Reading a nanobody interface with a Ferrimonas dehydrogenase

The target, an FAD/FMN-containing dehydrogenase from Ferrimonas, or possibly one domain of it: MKKYLVAAALSAATVFPAAALEMGQPLPYLTLEDQHGGAHSLTGNVHTLLFTRDKGGSDVASAALDGVEQAQLEAKQVVYVADISIMPSIITSMFALPKMRKQPWLTLMDDKGDATANFPHQTNEVTMVRFENGNVADIQYFSDGAELKTALAL

The starting binder, a 125-residue nanobody: QVQLVESGGGLVQTGGSLRLSCAASGRTFSTLVMGWFRQAPGKEREFVSSISAGGIIVFYANSVKGRFTISRDNAKNTVYLQMNSLKAEDTAVYYCAARENAFGTFSRPAEADYWGQGTQVTVSS

Modelled complex:
């Protein structure tokens, strides 16, 4: 009785795009403008990144952040990023931006969708990404603002 | 009442590195937006970099982007400027600045509520 051990070494050299948010990967280097036209780069101090790609998701995020100010987000090290590229530019300039400029938190915007193209997303939901030691440690999706607010401890 | 004291300036060769520190005293460092500005002889004070109170977002002048890194340690009430690949054009007095009650970052000298005394950085060829 003879056994042959065939060791099949599967070497996967994975190259991750700079903009990917995947388990175990670092926060990608991003520079985005806020709703007031200020440019910002994300740092390794981000503990929680909230991401939305559609109106349904942005409504959930707005409900979660109702009554929340940017100072509270800074204290929790929470950043909000929105891909607004799905909306026509006229709709963005006439309706979305004026509303966002009245909000007491910063929204970092991807107006072309390129910077966040590889971000995890579910329709009508907020993606919540948690980081530990600068790397993605958890990815969750929320369709309810009250549940998201509780998860953020806001 | 916030007092800002810069340190770490000096003479360095082109291509070299230098790390500036700014120690803050007074209350509420973790709620201040911090920044670095510089002033070369005969020039107006210009923006270098700023960092939000929680340190989650930063902003850089185009002339220093990719070479300078701003960071902060709220436990030590200190903001840093790591300056790499230094050029003769970086020669200036560097000032730490702080702004109260602000969103995000700031980039104009008039927005600052507090200033340090400055530290000289000289880049020689």
């Amino acid at each position: 009785m003879k056994k042959y051990l065939v060791a099949a070494a599967l070497s996967a050299a994975t190259v991750f795009p700079a903009a990917a948010l995947e388990m175990g990967q670092p926060l990608p280097y991003l520079t985005l403008e806020d709703q007031h036209g200020g440019a910002h780069s994300l740092t390794g101090n981000v503990h929680t990144l909230l991401f939305t790609r559609d109106k349904g998701g942005s409504d959930v995020a707005s409900a979660a952040l109702d009554g929340v100010e940017q100072a509270q987000l800074e204290a929790k090290q929470v950043v909000y990023v929105a891909d607004i590229s799905i909306m026509p530019s006229i709709i963005t300039s006439m309706f979305a931006l004026p509303k966002m400029r009245k909000q007491p938190w910063l929204t970092l915007m991807d107006d072309k969708g390129d910077a966040t193209a590889n971000f995890p997303h579910q329709t009508n939901e907020v993606t919540m990404v948690r980081f530990e030691n600068g790397n993605v440690a958890d990815i969750q999706y929320f369709s309810d603002g009250a549940e998201l607010k509780t998860a953020l401890a806001l | 009442q916030v007092q800002l004291v810069e340190s770490g300036g000096g003479l360095v060769q082109t291509g070299g590195s230098l790390r500036l520190s700014c120690a803050a005293s007074g209350r509420t460092f973790s709620t201040l937006v911090m920044g670095w500005f510089r002033q070369a002889p005969g020039k107006e004070r210009e923006f270098v970099s700023s960092i939000s109170a929680g340190g989650i977002i930063v902003f850089y002048a185009n002339s220093v982007k990719g070479r300078f890194t701003i960071s902060r340690d709220n436990a030590k009430n200190t903001v840093y400027l790591q300056m790499n690949s230094l050029k003769a054009e970086d020669t200036a007095v560097y000032y730490c600045a702080a702004r109260e009650n602000a969103f995000g970052t700031f980039s104009r000298p008039a927005e600052a509520d507090y200033w340090g005394q400055g530290t000289q950085v000289t880049v020689s060829s």

The site centres on the target strand from Gly38 to Leu42, neighbouring loops, and helical Gln70 and Glu74. The binder's CDR2 loop pairs backbone to backbone with target Ser41 and Thr43, while Phe103 of CDR3 rests against target Gln70, Pro104 and Leu106. Numbering is sequential along each chain, not an antibody scheme.

All structures and changes in binding here are computed, not measured. Each mutant is compared with the parent sequence, the best design so far, and its replacements carry forward only if it does better.

Q: Does Ala53Pro + Ile57Leu favour or disfavour binding?

A: It is predicted to favour binding and becomes the parent sequence. In CDR2, Ala53 only grazes target Glu74, whereas proline settles against it. Leu57 keeps isoleucine's contact with target His40, though binder Ile56 loses one hydrogen bond to target Thr43. Proline may stiffen the loop, and leucine's branching may fit better, but this pair cannot separate the effects.

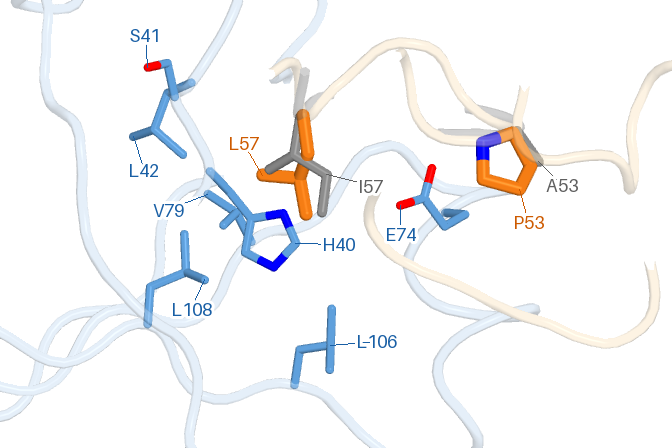
Ala53Pro + Ile57Leu near target His40, Leu42 and Glu74, with old side chains gray, new ones orange and target residues blue. Only one of the repeated predictions is pictured each time, with dashes for its possible hydrogen bonds; only those that persist from model to model count as bonds in the text.

Q: Following Thr105Arg + Pro109Val + Ala110Glu, how does the binder compare with the parent sequence?

A: It is predicted to bind better, and all three CDR3 replacements stay. Thr105 hydrogen-bonds to target His40 and the Ala39 backbone, yet Arg105 holds no lasting contact in this model. Neither do positions 109 and 110, before or after. Elsewhere, binder Leu57 gains packing against target Leu42, and binder Phe103 against target Pro104, so the benefit may be indirect.

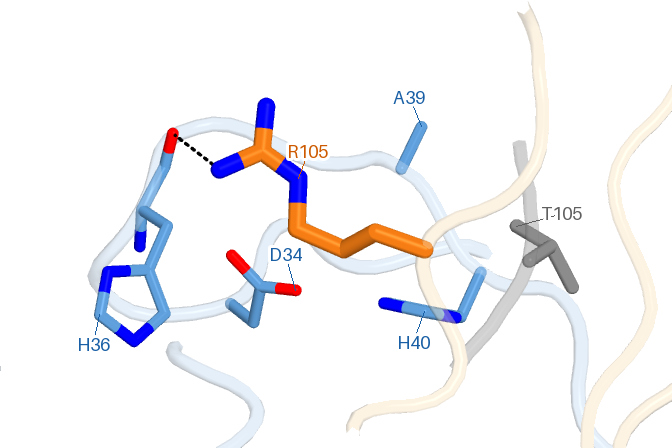
Thr105Arg beside target Asp34, His36, Ala39 and His40.

Q: Is Arg99Ser + Ser107Asp worth making?

A: Probably, yes. A gain in binding is predicted, and both are kept. Neither CDR3 position steadily touches the target before or after, so direct contacts do not explain it. In this new parent sequence, binder Arg105 lies against target Gly38 and His40 and hydrogen-bonds to the Ala39 backbone.

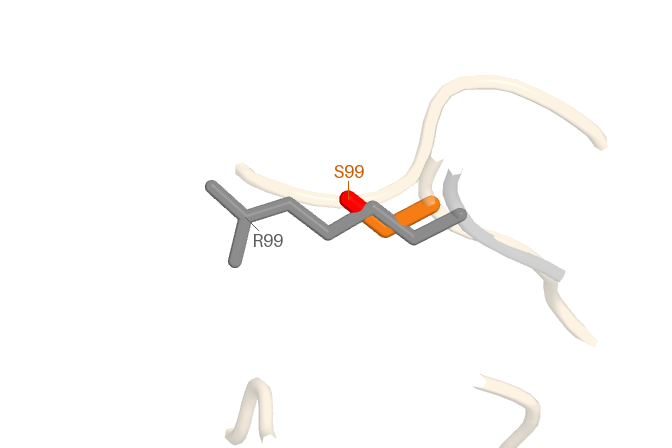
Arg99Ser, with no target residue near enough to draw.

Q: Does Leu57Phe + Phe59Tyr represent an improvement in binding?

A: No, a large predicted regression. Phe57 keeps leucine's contacts with target His40 and Leu42 and also reaches Val79 and Leu108. Tyr59 sits on target Ala39 as phenylalanine does. However, binder Arg105 loses its hydrogen bond to target Ala39 and its packing on His40. The added bulk in CDR2 may gain contact at the expense of CDR3.

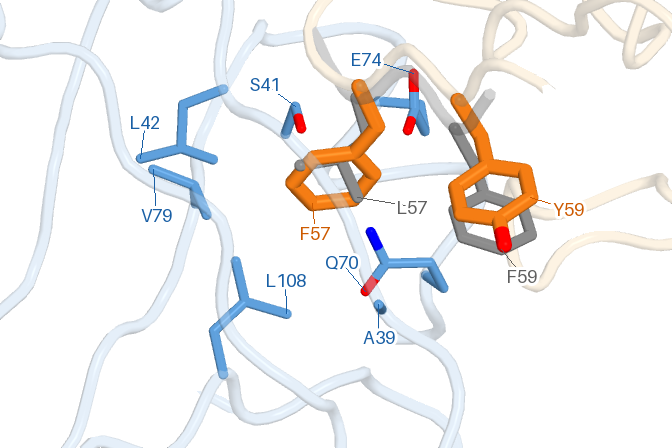
Leu57Phe + Phe59Tyr with target Ala39, Leu42, Val79 and Leu108.

Q: Which binds more tightly, Pro53Tyr + Gly55Leu + Leu57Phe or the parent sequence?

A: The parent sequence, by a wide predicted margin. There, Pro53 meets target Glu74, the Gly55 backbone bonds to target Thr43 and Asn45, and Leu57 touches target His40 and Leu42. The mutant cannot be placed reliably, so its contacts are unknown. Three larger side chains may overcrowd this turn.

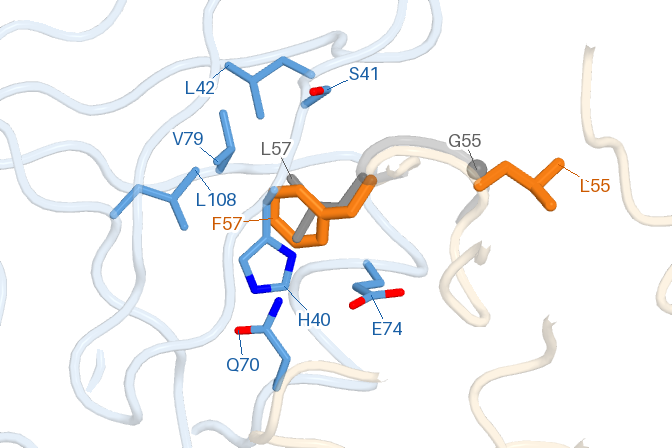
Gly55Leu + Leu57Phe near target His40, Leu42 and Glu74.

Q: Is binding favoured or disfavoured by Ser52Glu + Ile56Lys?

A: Strongly disfavoured, the prediction says. Ser52 normally hydrogen-bonds to target Glu74, and Ile56 nestles among target Asn45, Val46, Glu74 and Gln77. No dependable arrangement emerges for the mutant. Glutamate could repel target Glu74, while lysine would bring charge where a nonpolar side chain fits.

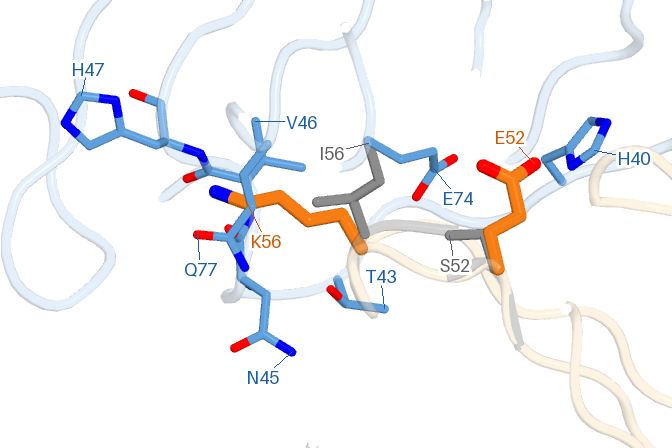
Ser52Glu + Ile56Lys laid onto the earlier pose, near target Val46, Glu74 and Gln77.

Q: After Pro53Tyr + Ile56Tyr, how does the binder compare?

A: It is expected to bind far worse. Both original residues lean on target Glu74, with Ile56 also against target Val46. Where the tyrosines would sit is uncertain, but two large rings may not fit the space these compact side chains occupy.

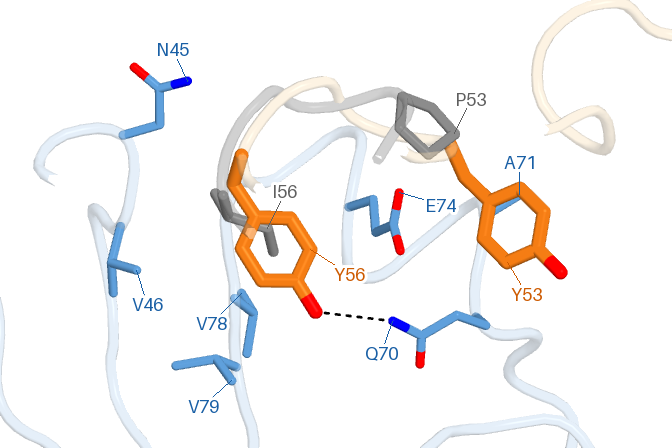
Pro53Tyr + Ile56Tyr beside target Val46, Gln70 and Glu74.

Q: What about Leu57Ser + Phe103Ser: is it worth it?

A: Probably not; binding is predicted to fall sharply. Ser57 still touches target His40 and adds a hydrogen bond to it, but loses Leu42. Phe103 spans target His36, Gln70, Pro104, Trp105 and Leu106, whereas serine merely brushes Leu106. Binder Ile56, Val58 and Arg105 also shed some packing. A new polar bond apparently cannot repay so much lost nonpolar contact.

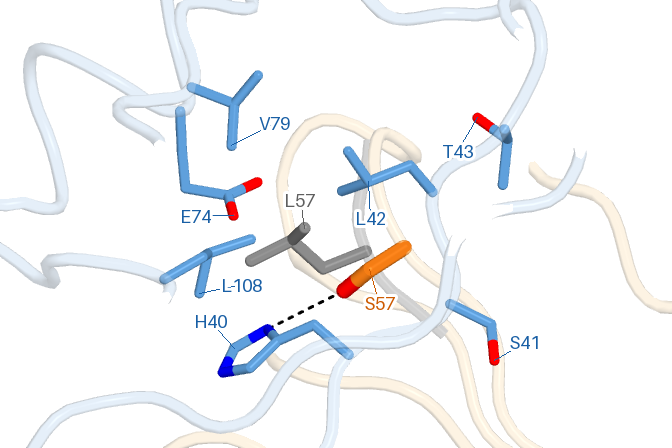
Leu57Ser with target His40, Ser41 and Leu42.

Q: Is Ile56Tyr + Gly104His an improvement?

A: No, computed binding drops steeply. Ile56 loses its compact shape beside target Val46, and CDR3's Gly104, which only skims target His40 and Leu106, acquires a ring. Either could cause crowding, though the modelled complex is too uncertain to say.

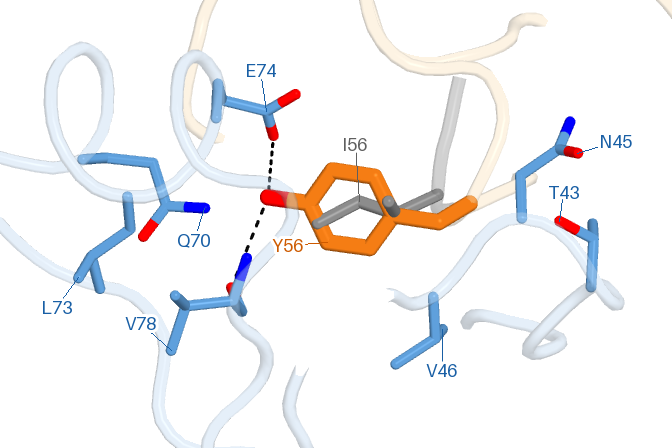
Ile56Tyr among target Thr43, Asn45, Val46 and Glu74.

Q: Compare Gly54Asp + Ile56Tyr with the parent sequence: which holds the target more tightly?

A: The parent sequence is predicted to, by far. Its Gly54 backbone bonds to target Glu74 and Gln77, which Ile56 also touches. The mutant finds no convincing position. Aspartate may strain the turn or repel target Glu74. Tyr56 has now accompanied three large losses, which makes it suspect, although it always comes with another replacement.

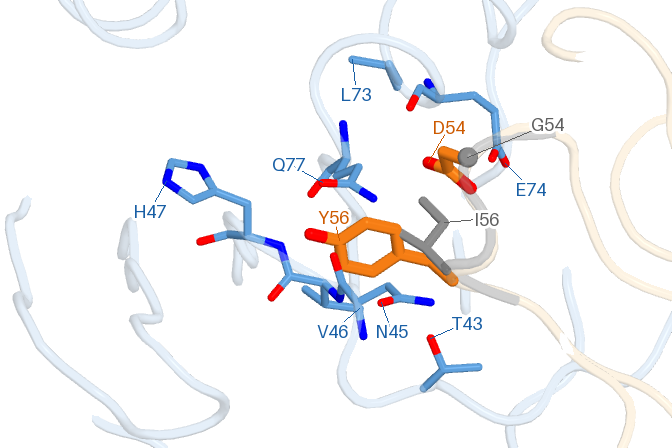
Gly54Asp + Ile56Tyr laid onto the earlier pose, near target Val46, Glu74 and Gln77.

Q: Does Gly54Leu + Val58Pro + Phe103Gly help or hinder binding?

A: It is predicted to hinder it greatly, leaving no trustworthy complex. Val58 pairs its backbone with target Ser41, and proline, lacking an amide hydrogen, suits such pairing poorly. Leu54 may distort the turn beside target Glu74 and Gln77, while Gly103 removes the ring covering target Pro104 and Leu106.

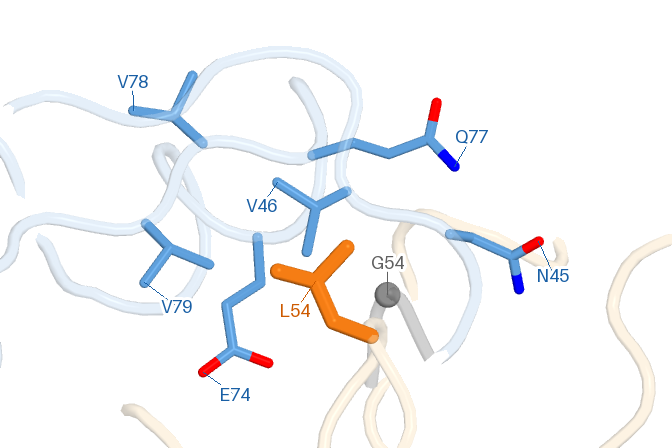
Gly54Leu near target Asn45, Glu74 and Gln77.

Q: Following Leu57Ser + Val58Gln, how does the binder fare against the parent sequence?

A: Its modelled binding is much worse. Leu57 and Val58 together cover the target stretch from His40 to Thr43. The new contacts cannot be established, but two polar replacements plausibly weaken that packing, and glutamine favours an extended strand less than valine does.

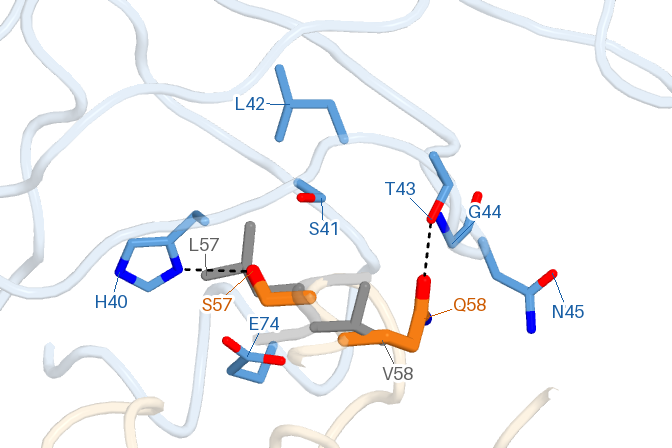
Leu57Ser + Val58Gln along target His40, Ser41, Leu42 and Thr43.

Q: Would Leu57Ile + Arg105Lys be worthwhile?

A: Probably not; a large fall in binding is predicted. Ile57 retains target His40 but loses Leu42. Lys105 retains target Gly38 but loses His40 and the bond to the Ala39 backbone. Hydrophobicity and charge are preserved, so shape seems to matter: isoleucine branches nearer the backbone, and lysine lacks arginine's flat guanidinium group.

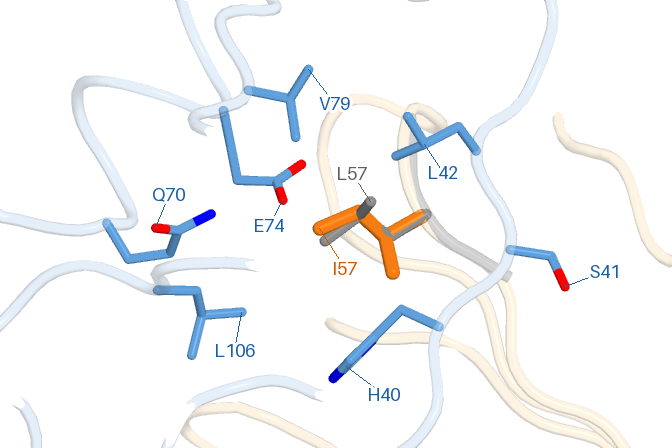
Leu57Ile beside target His40, Ser41 and Leu42.

Q: Does Leu57Lys + Phe103Tyr improve binding?

A: No, a severe regression is predicted, with no reliable placement. Lysine would put a charge where leucine meets target His40 and Leu42. Tyrosine adds a hydroxyl that may lack room or a partner around target Pro104, Trp105 and Leu106. Either could be responsible.

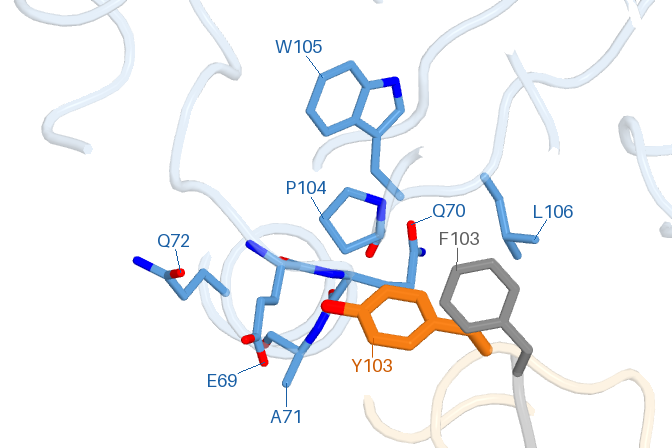
Phe103Tyr laid onto the earlier pose, near target Gln70, Pro104, Trp105 and Leu106.

Q: Between Gly55Pro + Leu57Gly + Val58Pro and the parent sequence, which binds more tightly?

A: The parent sequence, with far stronger predicted binding. The mutant's contacts remain unresolved. The prolines may disrupt the backbone bonds from Gly55 to target Thr43 and Asn45 and from Val58 to target Ser41, while Gly57 has no side chain to offer target Leu42.

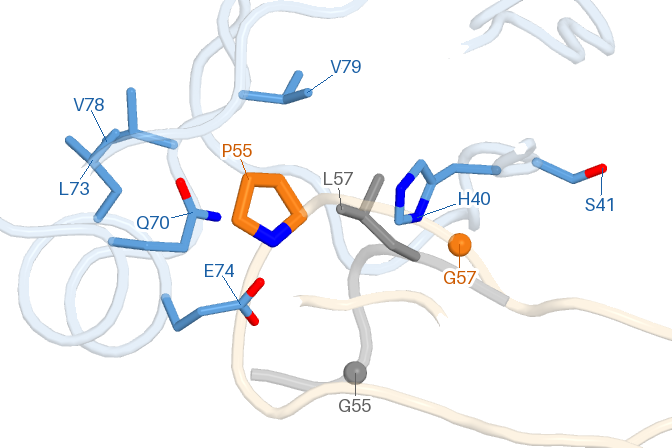
Gly55Pro + Leu57Gly laid onto the earlier pose, near target His40, Ser41 and Glu74.

The best design carries Ala53Pro + Ile57Leu + Arg99Ser + Thr105Arg + Ser107Asp + Pro109Val + Ala110Glu. It is predicted to bind far better than the start, with a confidently modelled interface.

Its sequence: QVQLVESGGGLVQTGGSLRLSCAASGRTFSTLVMGWFRQAPGKEREFVSSISPGGILVFYANSVKGRFTISRDNAKNTVYLQMNSLKAEDTAVYYCAASENAFGRFDRVEEADYWGQGTQVTVSS

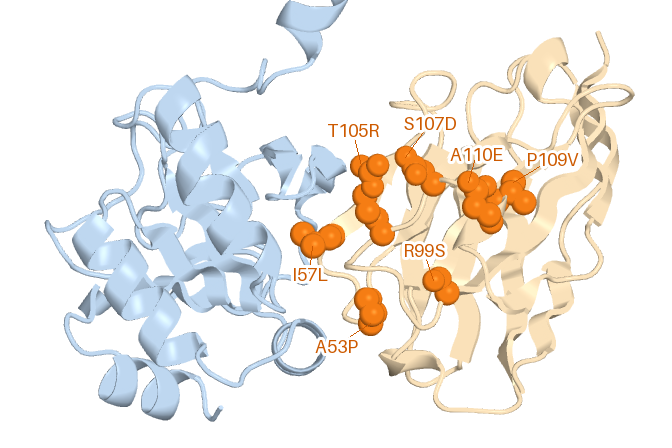
The final complex, target pale blue and binder pale orange, with side chains that differ from the start as orange spheres.

The predictions favour a compact CDR2 turn: Ser52's hydroxyl and Pro53's ring against target Glu74, followed by glycines at 54 and 55 that bond through their backbones. They then favour medium-sized aliphatic residues, with Ile56 and Val58 pairing with the target backbone and Leu57 reaching target His40 and Leu42. Binder Phe59 rests on target Ala39. In CDR3, they favour phenylalanine at 103 over the target's Pro104 to Leu106 loop, and arginine at 105 beside target Gly38 to His40. CDR3 replacements outside the contact surface can also help.

They disfavour combinations that add bulk or charge to CDR2, put proline at binder positions 55 or 58, or strip away nonpolar packing. Because replacements always come in groups here, each single-position preference remains an inference.